A site that mixes exposed hydrophobic side chains with charges of both signs poses an awkward problem: a binder must cover the greasy patches without stranding a charged group away from water. The bacterial [ribosomal protein bS18]-alanine N-acetyltransferase presented such a surface to an antibody Fv.

Target sequence: MTPSDVPEVARIETTAFSTPWSEETFNSLLKRSGVELWVAEWGDELAAYAILWKVLDEGELANIAVRCDLRGRGIGSGLLSRMLEVAEDSGVRSLYLEVRESNGLAREMYARRGFHEIGVRKGYYEGPREDARVLKKSLAGA

Starting Fv: VH: QITLKESGPTLVKPTQTLTLTCTVSGFSLELYAVHWIRQPPGKALEWLGVIYIRGDPVYNAAFMSRLTITKDNSKNQVVLTMNNMDPVDTATYYCARSGVILLYLDYWGQGTLVTVSS VL: DIQMTQSPSSLSASVGDRVTITCKASQDINDLVAWYQQKPGKAPKLLIYDASTRYTGVPDRFSGSGYGTDFTFTISSLQPEDIATYFCQQYYTGFLTFGQGTKLEIK

Folding the sequences together gives this model.
């Protein structure tokens, strides 16, 4: 992700979340060490973004979002594969994420990638209010 | 250096509104959640609520009608507002941070004692 | 709400003793438990997370174990500076709950 990507990333953010981050927030994150900010393109268009950071040997995938009109094309799955590689290359041993309880397709995709449910965040999501499932994937150790 | 510091009044009269500010340094409110926890004298810790990275709060149901948690990422501040204070609300109030997903509290403020009495 | 029942409520031991504190969750919470040390007049300090992982800078005499509902915190050889109250905390849900605490004193 580069500063020139931020306007389109922010537009994707507004369609994916009820309380979206601003361009200012994304520009601030680009300056942070230890934060991995990635985009995926479909053709010549920016289609998706993801945010990962680590604390010690644990990684949190804070955001992964696909442009609404480009969903269902494997873009999110492909970006997730890249983020898994980035996490492993960074020495992350466990990767964590959250997903809406009602998002059966994403939960199945994460399960196929070796994520399993470890917890729940009651009322975490808004618009509509919904629980989040907390998922964990153990990455290759030594 | 990662720090959190609670500030606000130390004495509040019954029925008044408490406002506490948590000022953070050394980490980004865009990447970490901040919780409010209180400890009545000689008693267990009570979780009051959390504000997540997008500014979406979640409250303990027991306090939900009286609580508001907000933040300002540019000022590095998280604000707790608690209405209709009562002497049973006398406690040390802490702010503490967690990741977004793993909610263990790795850094805590020093706490501020709030006494509610007439 | 998930209840965390901690025992004992207080404990007195000698320097060099092995100290064990337990926490029982009212439901299966996997390994999503943290342990804290709180000295008088101070904020809690994180010692253990994910039931058994020692936080950075924490001496190796502190350890934790457990999965499901039963969790154990151990000080392998008690030191004078370990006088404190110790708490467990679950984070299986986003609605955090704490054990009642164990006050540890040295004889």
């Amino acid at each position: 992700m580069t500063p020139s990507d931020v306007p389109e990333v922010a537009r994707i953010e507004t369609t994916a979340f009820s309380t979206p981050w601003s361009e200012e927030t994304f520009n601030s994150l680009l300056k942070r060490s230890g934060v991995e900010l990635w985009v995926a393109e479909w053709g010549d268009e920016l289609a998706a973004y993801a945010i990962l950071w680590k604390v010690l040997d644990e990684g949190e995938l804070a955001n992964i979002a696909v442009r609404c009109d480009l969903r269902g094309r494997g873009i999110g799955s492909g970006l997730l594969s890249r983020m898994l590689e980035v996490a492993e290359d960074s020495g992350v041993r466990s990767l964590y994420l959250e997903v809406r309880e009602s998002n059966g397709l994403a939960r199945e995709m994460y399960a196929r990638r070796g994520f399993h449910e470890i917890g729940v965040r009651k009322g975490y999501y808004e618009g509509p209010r919904e629980d989040a499932r907390v998922l964990k994937k153990s990455l290759a150790g030594a | 250096q990662i720090t959190l510091k609670e500030s606000g009044p130390t004495l509040v009269k019954p029925t008044q509104t408490l406002t506490l500010t948590c000022t953070v340094s050394g980490f980004s409110l865009e990447l970490y959640a901040v919780h409010w926890i209180r400890q009545p004298p000689g008693k267990a810790l009570e979780w009051l609520g959390v504000i997540y990275i997008r500014g979406d709060p979640v409250y303990n149901a027991a306090f939900m009608s009286r609580l508001t948690i907000t933040k300002d990422n540019s000022k590095n501040q998280v604000v707790l507002t608690m209405n209709n204070m009562d002497p049973v609300d006398t406690a040390t109030y802490y702010c503490a941070r967690s990741g977004v997903i793993l909610l263990y509290l790795d850094y805590w403020g020093q706490g501020t004692l709030v006494t509610v009495s007439s | 709400d998930i209840q965390m029942t901690q025992s004992p409520s207080s404990l007195s031991a000698s320097v060099g003793d092995r100290v064990t504190i337990t926490c029982k969750a009212s439901q299966d919470i996997n390994d999503l438990v943290a342990w804290y040390q709180q000295k008088p007049g101070k904020a809690p300090k994180l010692l253990i997370y994910d039931a058994s992982t020692r936080y950075t800078g924490v001496p190796d005499r502190f350890s934790g174990s457990g999965y499901g509902t039963d969790f154990t915190f151990t000080i392998s050889s008690l030191q004078p500076e370990d006088i404190a109250t110790y708490f467990c905390q679950q984070y299986y849900t986003g609605f955090l709950t704490f054990g009642q605490g164990t006050k540890l004193e040295i004889k």

Residues are numbered sequentially along each chain, not by an antibody scheme. All structures and effects on binding came from computational prediction rather than measurement. Each variant was built on the best design so far, the incumbent, and compared with it.

The first mutation, heavy-chain E30L, replaced a CDR-H1 glutamate that rested against target Thr25. Introduced into the starting Fv, it was predicted to improve binding. The leucine kept that contact and also reached target Leu29, suggesting that this helical patch suited a hydrocarbon better than a carboxylate. The variant became the incumbent.

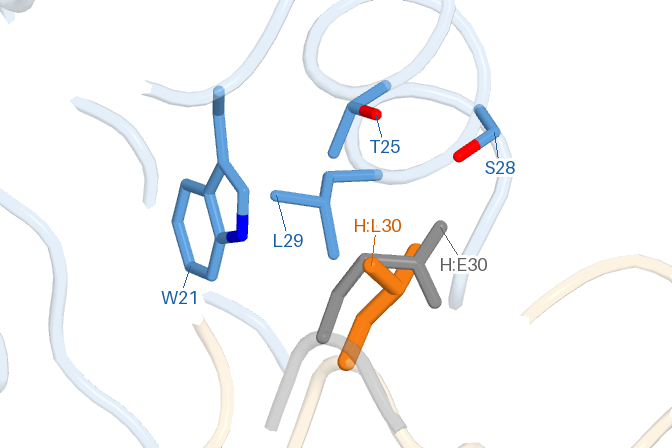
Heavy-chain E30L is shown with the old side chain in gray, the new one in orange, and target Trp21, Thr25, Ser28 and Leu29 in blue. Dashes in these pictures mark polar contacts in a single prediction; the text counts only contacts that most of the models share.

Light-chain N30Y/T93A changed an asparagine that hydrogen-bonded to the backbone of target Ile118 and a threonine that touched target Val120. With both mutations, the incumbent was outperformed in modelled binding. The tyrosine lay against Ile118, the alanine only grazed target Arg121, and light-chain Tyr92 lost a backbone hydrogen bond to Val120. Added nonpolar packing may have outweighed that loss, although this comparison could not credit either mutation alone. Both were carried forward.

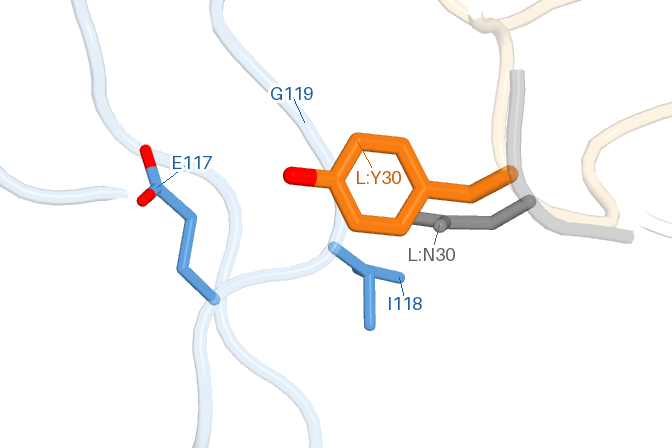
Light-chain N30Y is shown beside target Glu117, Ile118 and Gly119.

Heavy-chain L31Q altered a leucine that contacted target Leu29, Val35 and Trp53 and made a backbone hydrogen bond to the tryptophan. Given this mutation, the variant was expected to surpass the incumbent in binding by a wide margin. The glutamine retained only the packing against Trp53, so the contacts did not explain the gain. A polar amide may simply have been more comfortable at a partly exposed position. This variant took over as the incumbent.

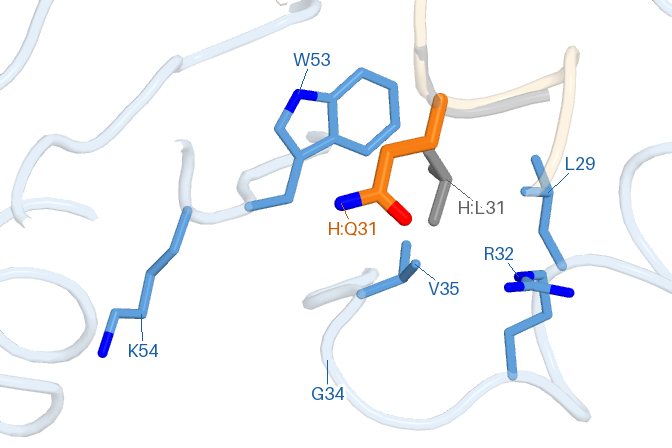
Heavy-chain L31Q is shown among target Leu29, Arg32, Val35 and Trp53.

Light-chain Y30A removed the recently added ring that lay on target Ile118. Against the incumbent, it likely tied on predicted binding. The alanine scarcely reached Ile118, which implied that the ring's packing mattered little and weakened the earlier explanation for N30Y/T93A. The incumbent kept its tyrosine.

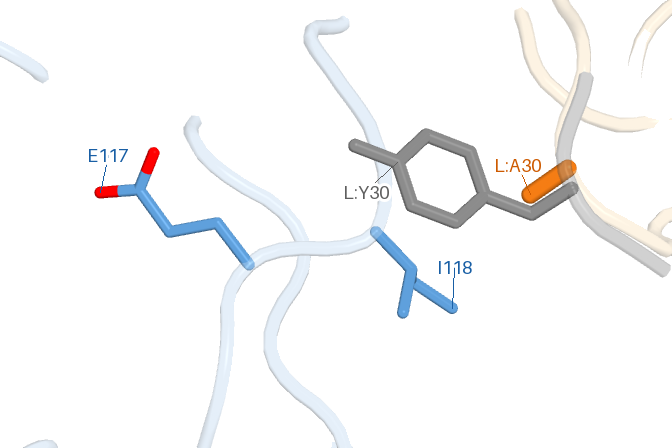
Light-chain Y30A is shown next to target Glu117 and Ile118.

Heavy-chain I53F/V100D changed two residues that leaned on target Trp53. The isoleucine also contacted target Trp21, through packing and a backbone hydrogen bond, while the valine's backbone bonded to target Glu60. The pair was a major setback for predicted binding and was dropped. No reliable bound arrangement emerged. An aspartate near Glu60 could have been repelled, or the phenylalanine could have crowded the tryptophans.

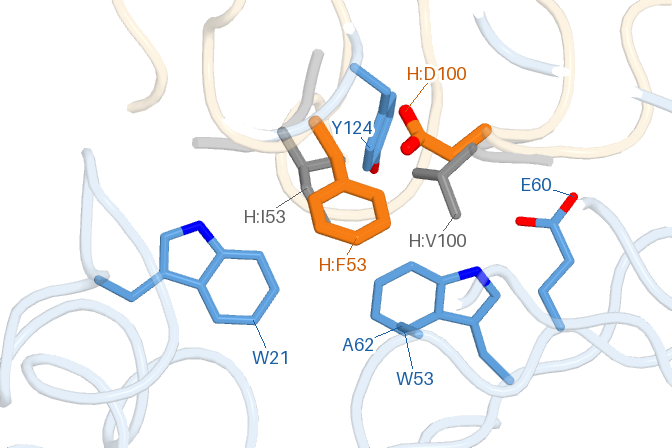
Heavy-chain I53F/V100D is shown with target Trp21, Trp53, Glu60, Ala62 and Tyr124.

The next variant combined heavy-chain L103Q with light-chain Y92M. The leucine had rested on target Arg121, while the tyrosine had covered target Ile118 and Gly119 and bonded to Arg121 through its backbone. With these mutations, the incumbent was roughly matched in computed binding, and it stayed in place. The glutamine hardly touched Arg121 and the methionine kept only Gly119, but heavy-chain Val100 gained a backbone hydrogen bond to Arg121. Both positions seemed to tolerate these uncharged replacements, perhaps helped by that new bond.

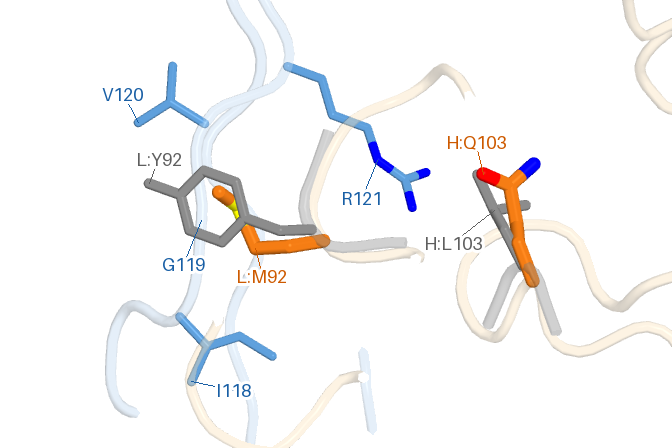
Heavy-chain L103Q and light-chain Y92M are shown along target Ile118, Gly119, Val120 and Arg121.

Heavy-chain I53E/G99D replaced the isoleucine lying against target Trp21 and Trp53, along with a glycine just within reach of target Val55 and Glu60. The variant was expected to fall far short of the incumbent in binding, and it could not be placed on the target with confidence. Either carboxylate was a plausible cause, since one would have faced aromatic rings and the other a like charge.

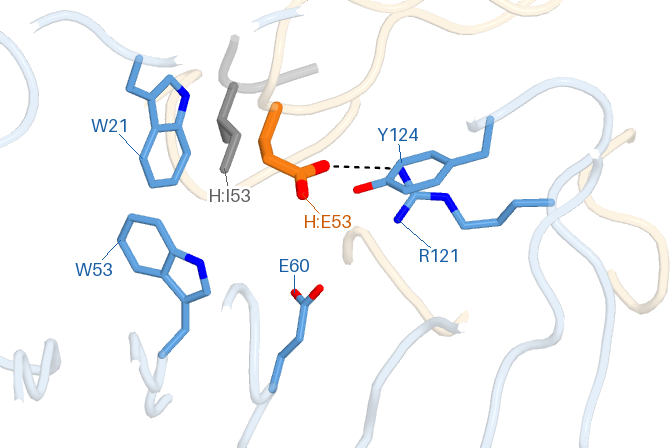
Heavy-chain I53E is shown with target Trp21, Trp53, Glu60, Arg121 and Tyr124.

Heavy-chain V100P changed only the CDR-H3 valine that touched target Trp53 and made a backbone hydrogen bond to target Glu60. Against the incumbent, it likely lost heavily on predicted binding. The proline contacted both residues, but the hydrogen bond was gone, as was a salt bridge between light-chain Asp50 and target Arg93. Proline has no backbone NH to donate and restricts a loop's shape, either of which could have caused the decline.

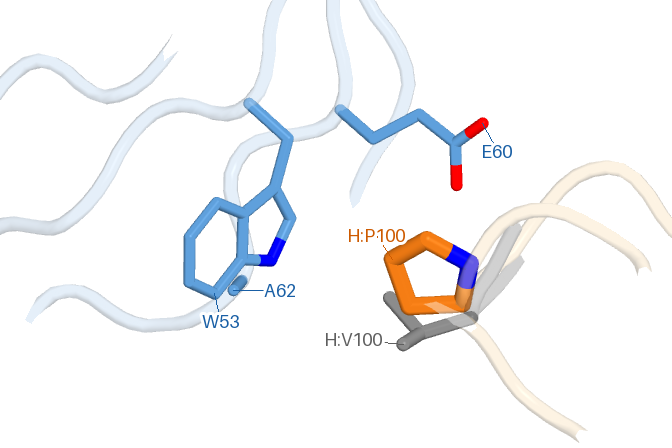
Heavy-chain V100P is shown near target Trp53, Glu60 and Ala62.

Heavy-chain S28E was paired with light-chain Y55F, changing a serine beside target Arg32 and a tyrosine against target Leu56. Together they were computed to be a large setback for binding. The glutamate formed a salt bridge with Arg32, but the phenylalanine made no lasting contact, and heavy-chain Tyr104 lost its packing on target Val55 and Leu56. An exposed salt bridge often earns little because water competes for both partners, and this one may not have repaid the lost packing. Neither mutation was kept.

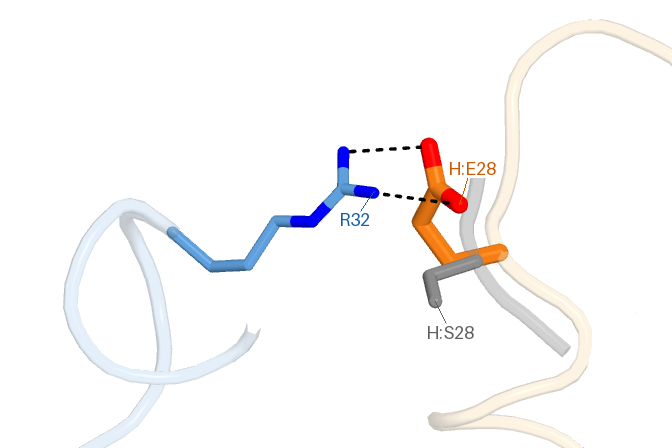
Heavy-chain S28E is shown beside target Arg32.

Heavy-chain Y52S came with light-chain Y92R. The first tyrosine only brushed target Tyr124, whereas the second engaged target Ile118, Gly119 and Arg121. The incumbent remained by far the better predicted binder, and the variant had no trustworthy pose. Methionine had been tolerated at light-chain position 92, so losing that ring seemed an insufficient explanation. A positive charge near Arg121, or the loss of a heavy-chain ring that supported neighbouring loops, might have been responsible.

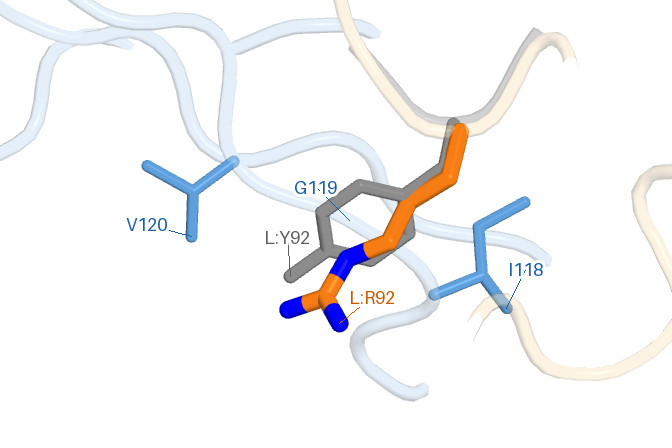
Light-chain Y92R is shown with target Ile118, Gly119 and Val120.

Light-chain Y49V/Y92L changed the same CDR-L3 tyrosine together with a framework tyrosine that contacted target Leu56 and hydrogen-bonded to target Asp57. Given both, the variant was expected to bind much less well than the incumbent. The valine had no stable contact with the target, while the leucine kept target Gly119 and the backbone bond to target Arg121. Because leucine preserved more than the tolerated methionine had, suspicion fell on the framework mutation, though it was never tested alone.

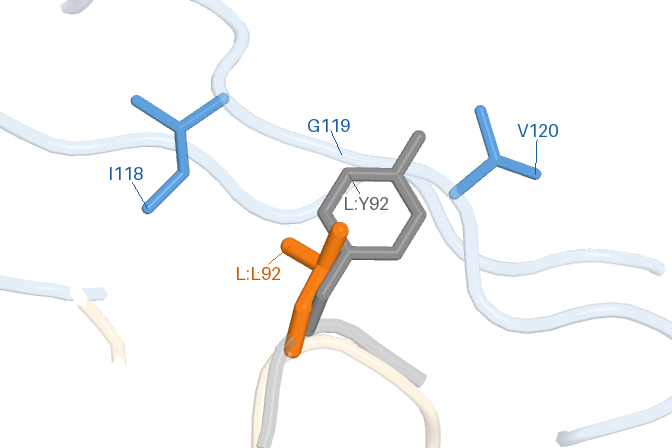
Light-chain Y92L is shown against target Ile118, Gly119 and Val120.

Heavy-chain R54H/G99P replaced an arginine that formed a salt bridge with target Glu13 and nestled among target Phe17, Thr19 and Trp21, plus the glycine near target Val55 and Glu60. The pair likely lost to the incumbent on modelled binding, and by a large margin. The histidine kept Trp21 and a hydrogen bond to Glu13, and the proline met Val55. The shorter, mostly neutral histidine probably could not replace arginine's reach and charge, but the proline may also have distorted CDR-H3, where three other residues lost contacts.

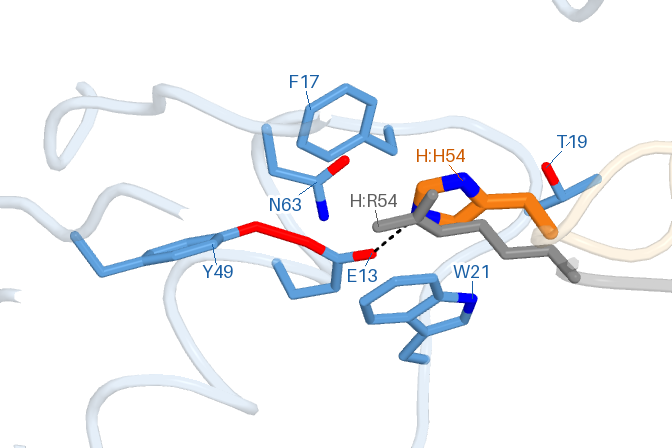
Heavy-chain R54H is shown among target Glu13, Phe17, Thr19 and Trp21.

Heavy-chain I101P altered an isoleucine seated on target Glu60, Tyr96, Leu97 and Glu98, with backbone hydrogen bonds to Glu60 and target Arg121. Introduced into the incumbent, it was a severe setback for predicted binding. The proline no longer reached Leu97 or Glu98 and lost the bond to Glu60. This position appeared to need both a projecting side chain and a free backbone NH.

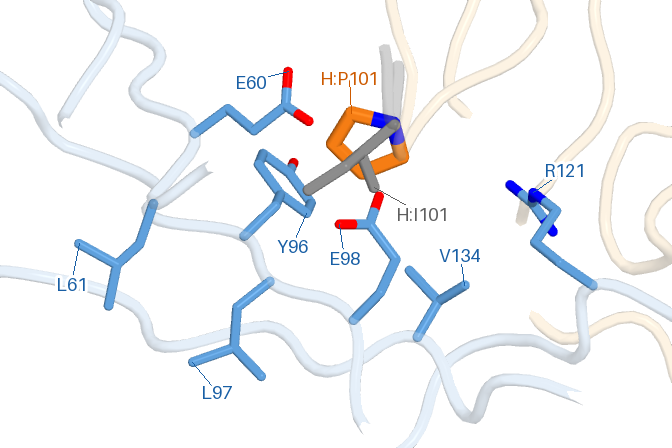
Heavy-chain I101P is shown with target Glu60, Tyr96, Leu97, Glu98 and Arg121.

Heavy-chain L102H exchanged a leucine that touched target Glu58, Glu60 and Tyr96 and also bonded to Glu60 through its backbone. After this mutation, the incumbent was still predicted to be much the better binder. Of those contacts, the histidine kept only Tyr96. Its flat, polar ring may have fitted poorly enough to shift the Fv, since contacts also changed in CDR-H1 and CDR-H2.

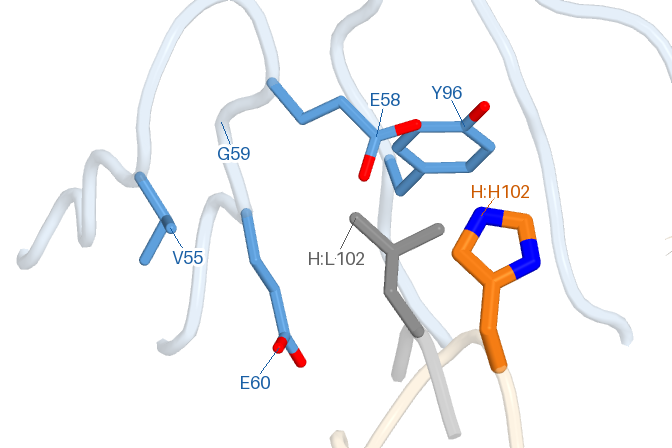
Heavy-chain L102H is shown near target Val55, Glu58, Glu60 and Tyr96.

Heavy-chain L30G/I101H removed the leucine side chain lying on target Trp21, Thr25 and Leu29 and replaced the isoleucine on target Glu60, Tyr96, Leu97 and Glu98. The variant was expected to fall well below the incumbent in binding. With no dependable pose, its contacts could not be read. Giving up two hydrophobic anchors was a reasonable explanation, but their separate costs remained unknown.

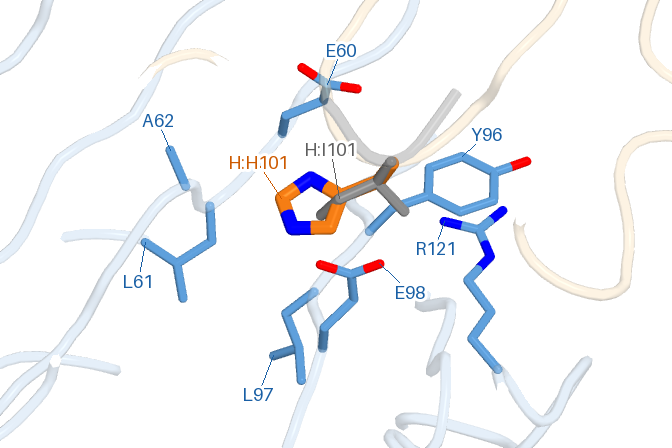
Heavy-chain I101H, laid onto the incumbent's pose, is shown with target Glu60, Tyr96, Leu97, Glu98 and Arg121.

The best design overall carried heavy-chain E30L/L31Q and light-chain N30Y/T93A. It was predicted to bind far better than the starting Fv, with a confidently modelled interface.

Final Fv: VH: QITLKESGPTLVKPTQTLTLTCTVSGFSLLQYAVHWIRQPPGKALEWLGVIYIRGDPVYNAAFMSRLTITKDNSKNQVVLTMNNMDPVDTATYYCARSGVILLYLDYWGQGTLVTVSS VL: DIQMTQSPSSLSASVGDRVTITCKASQDIYDLVAWYQQKPGKAPKLLIYDASTRYTGVPDRFSGSGYGTDFTFTISSLQPEDIATYFCQQYYAGFLTFGQGTKLEIK

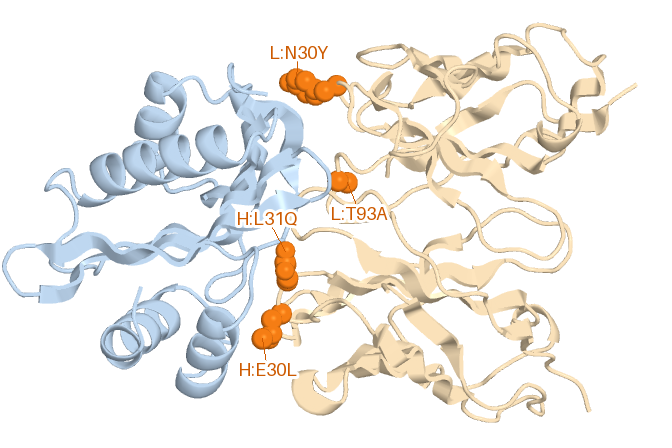
The whole final complex is shown with the target in pale blue, the Fv in pale orange, and the side chains that differ from the start as orange spheres.

For this target, the predictions favored an aliphatic CDR-H3 tip, heavy-chain Val100, Ile101 and Leu102, with side chains covering the target's strands and a backbone free to bond to target Glu60. They also favored keeping heavy-chain Ile53 against target Trp21 and Trp53, and heavy-chain Arg54 paired with target Glu13, although these were changed only alongside other positions. In heavy-chain CDR-H1, they preferred leucine to glutamate at position 30 and glutamine to leucine at position 31.

Light-chain Tyr49 and Tyr55, beside target Leu56, looked worth preserving, again on the evidence of paired mutations. Light-chain positions 30 and 92 and heavy-chain position 103 had more room for uncharged substitutions. The predictions argued against proline or histidine where they were tried in the CDR-H3 tip and, less directly, against new acids near target Glu60 or the tryptophans, a positive charge near target Arg121, and trading established packing for a surface salt bridge.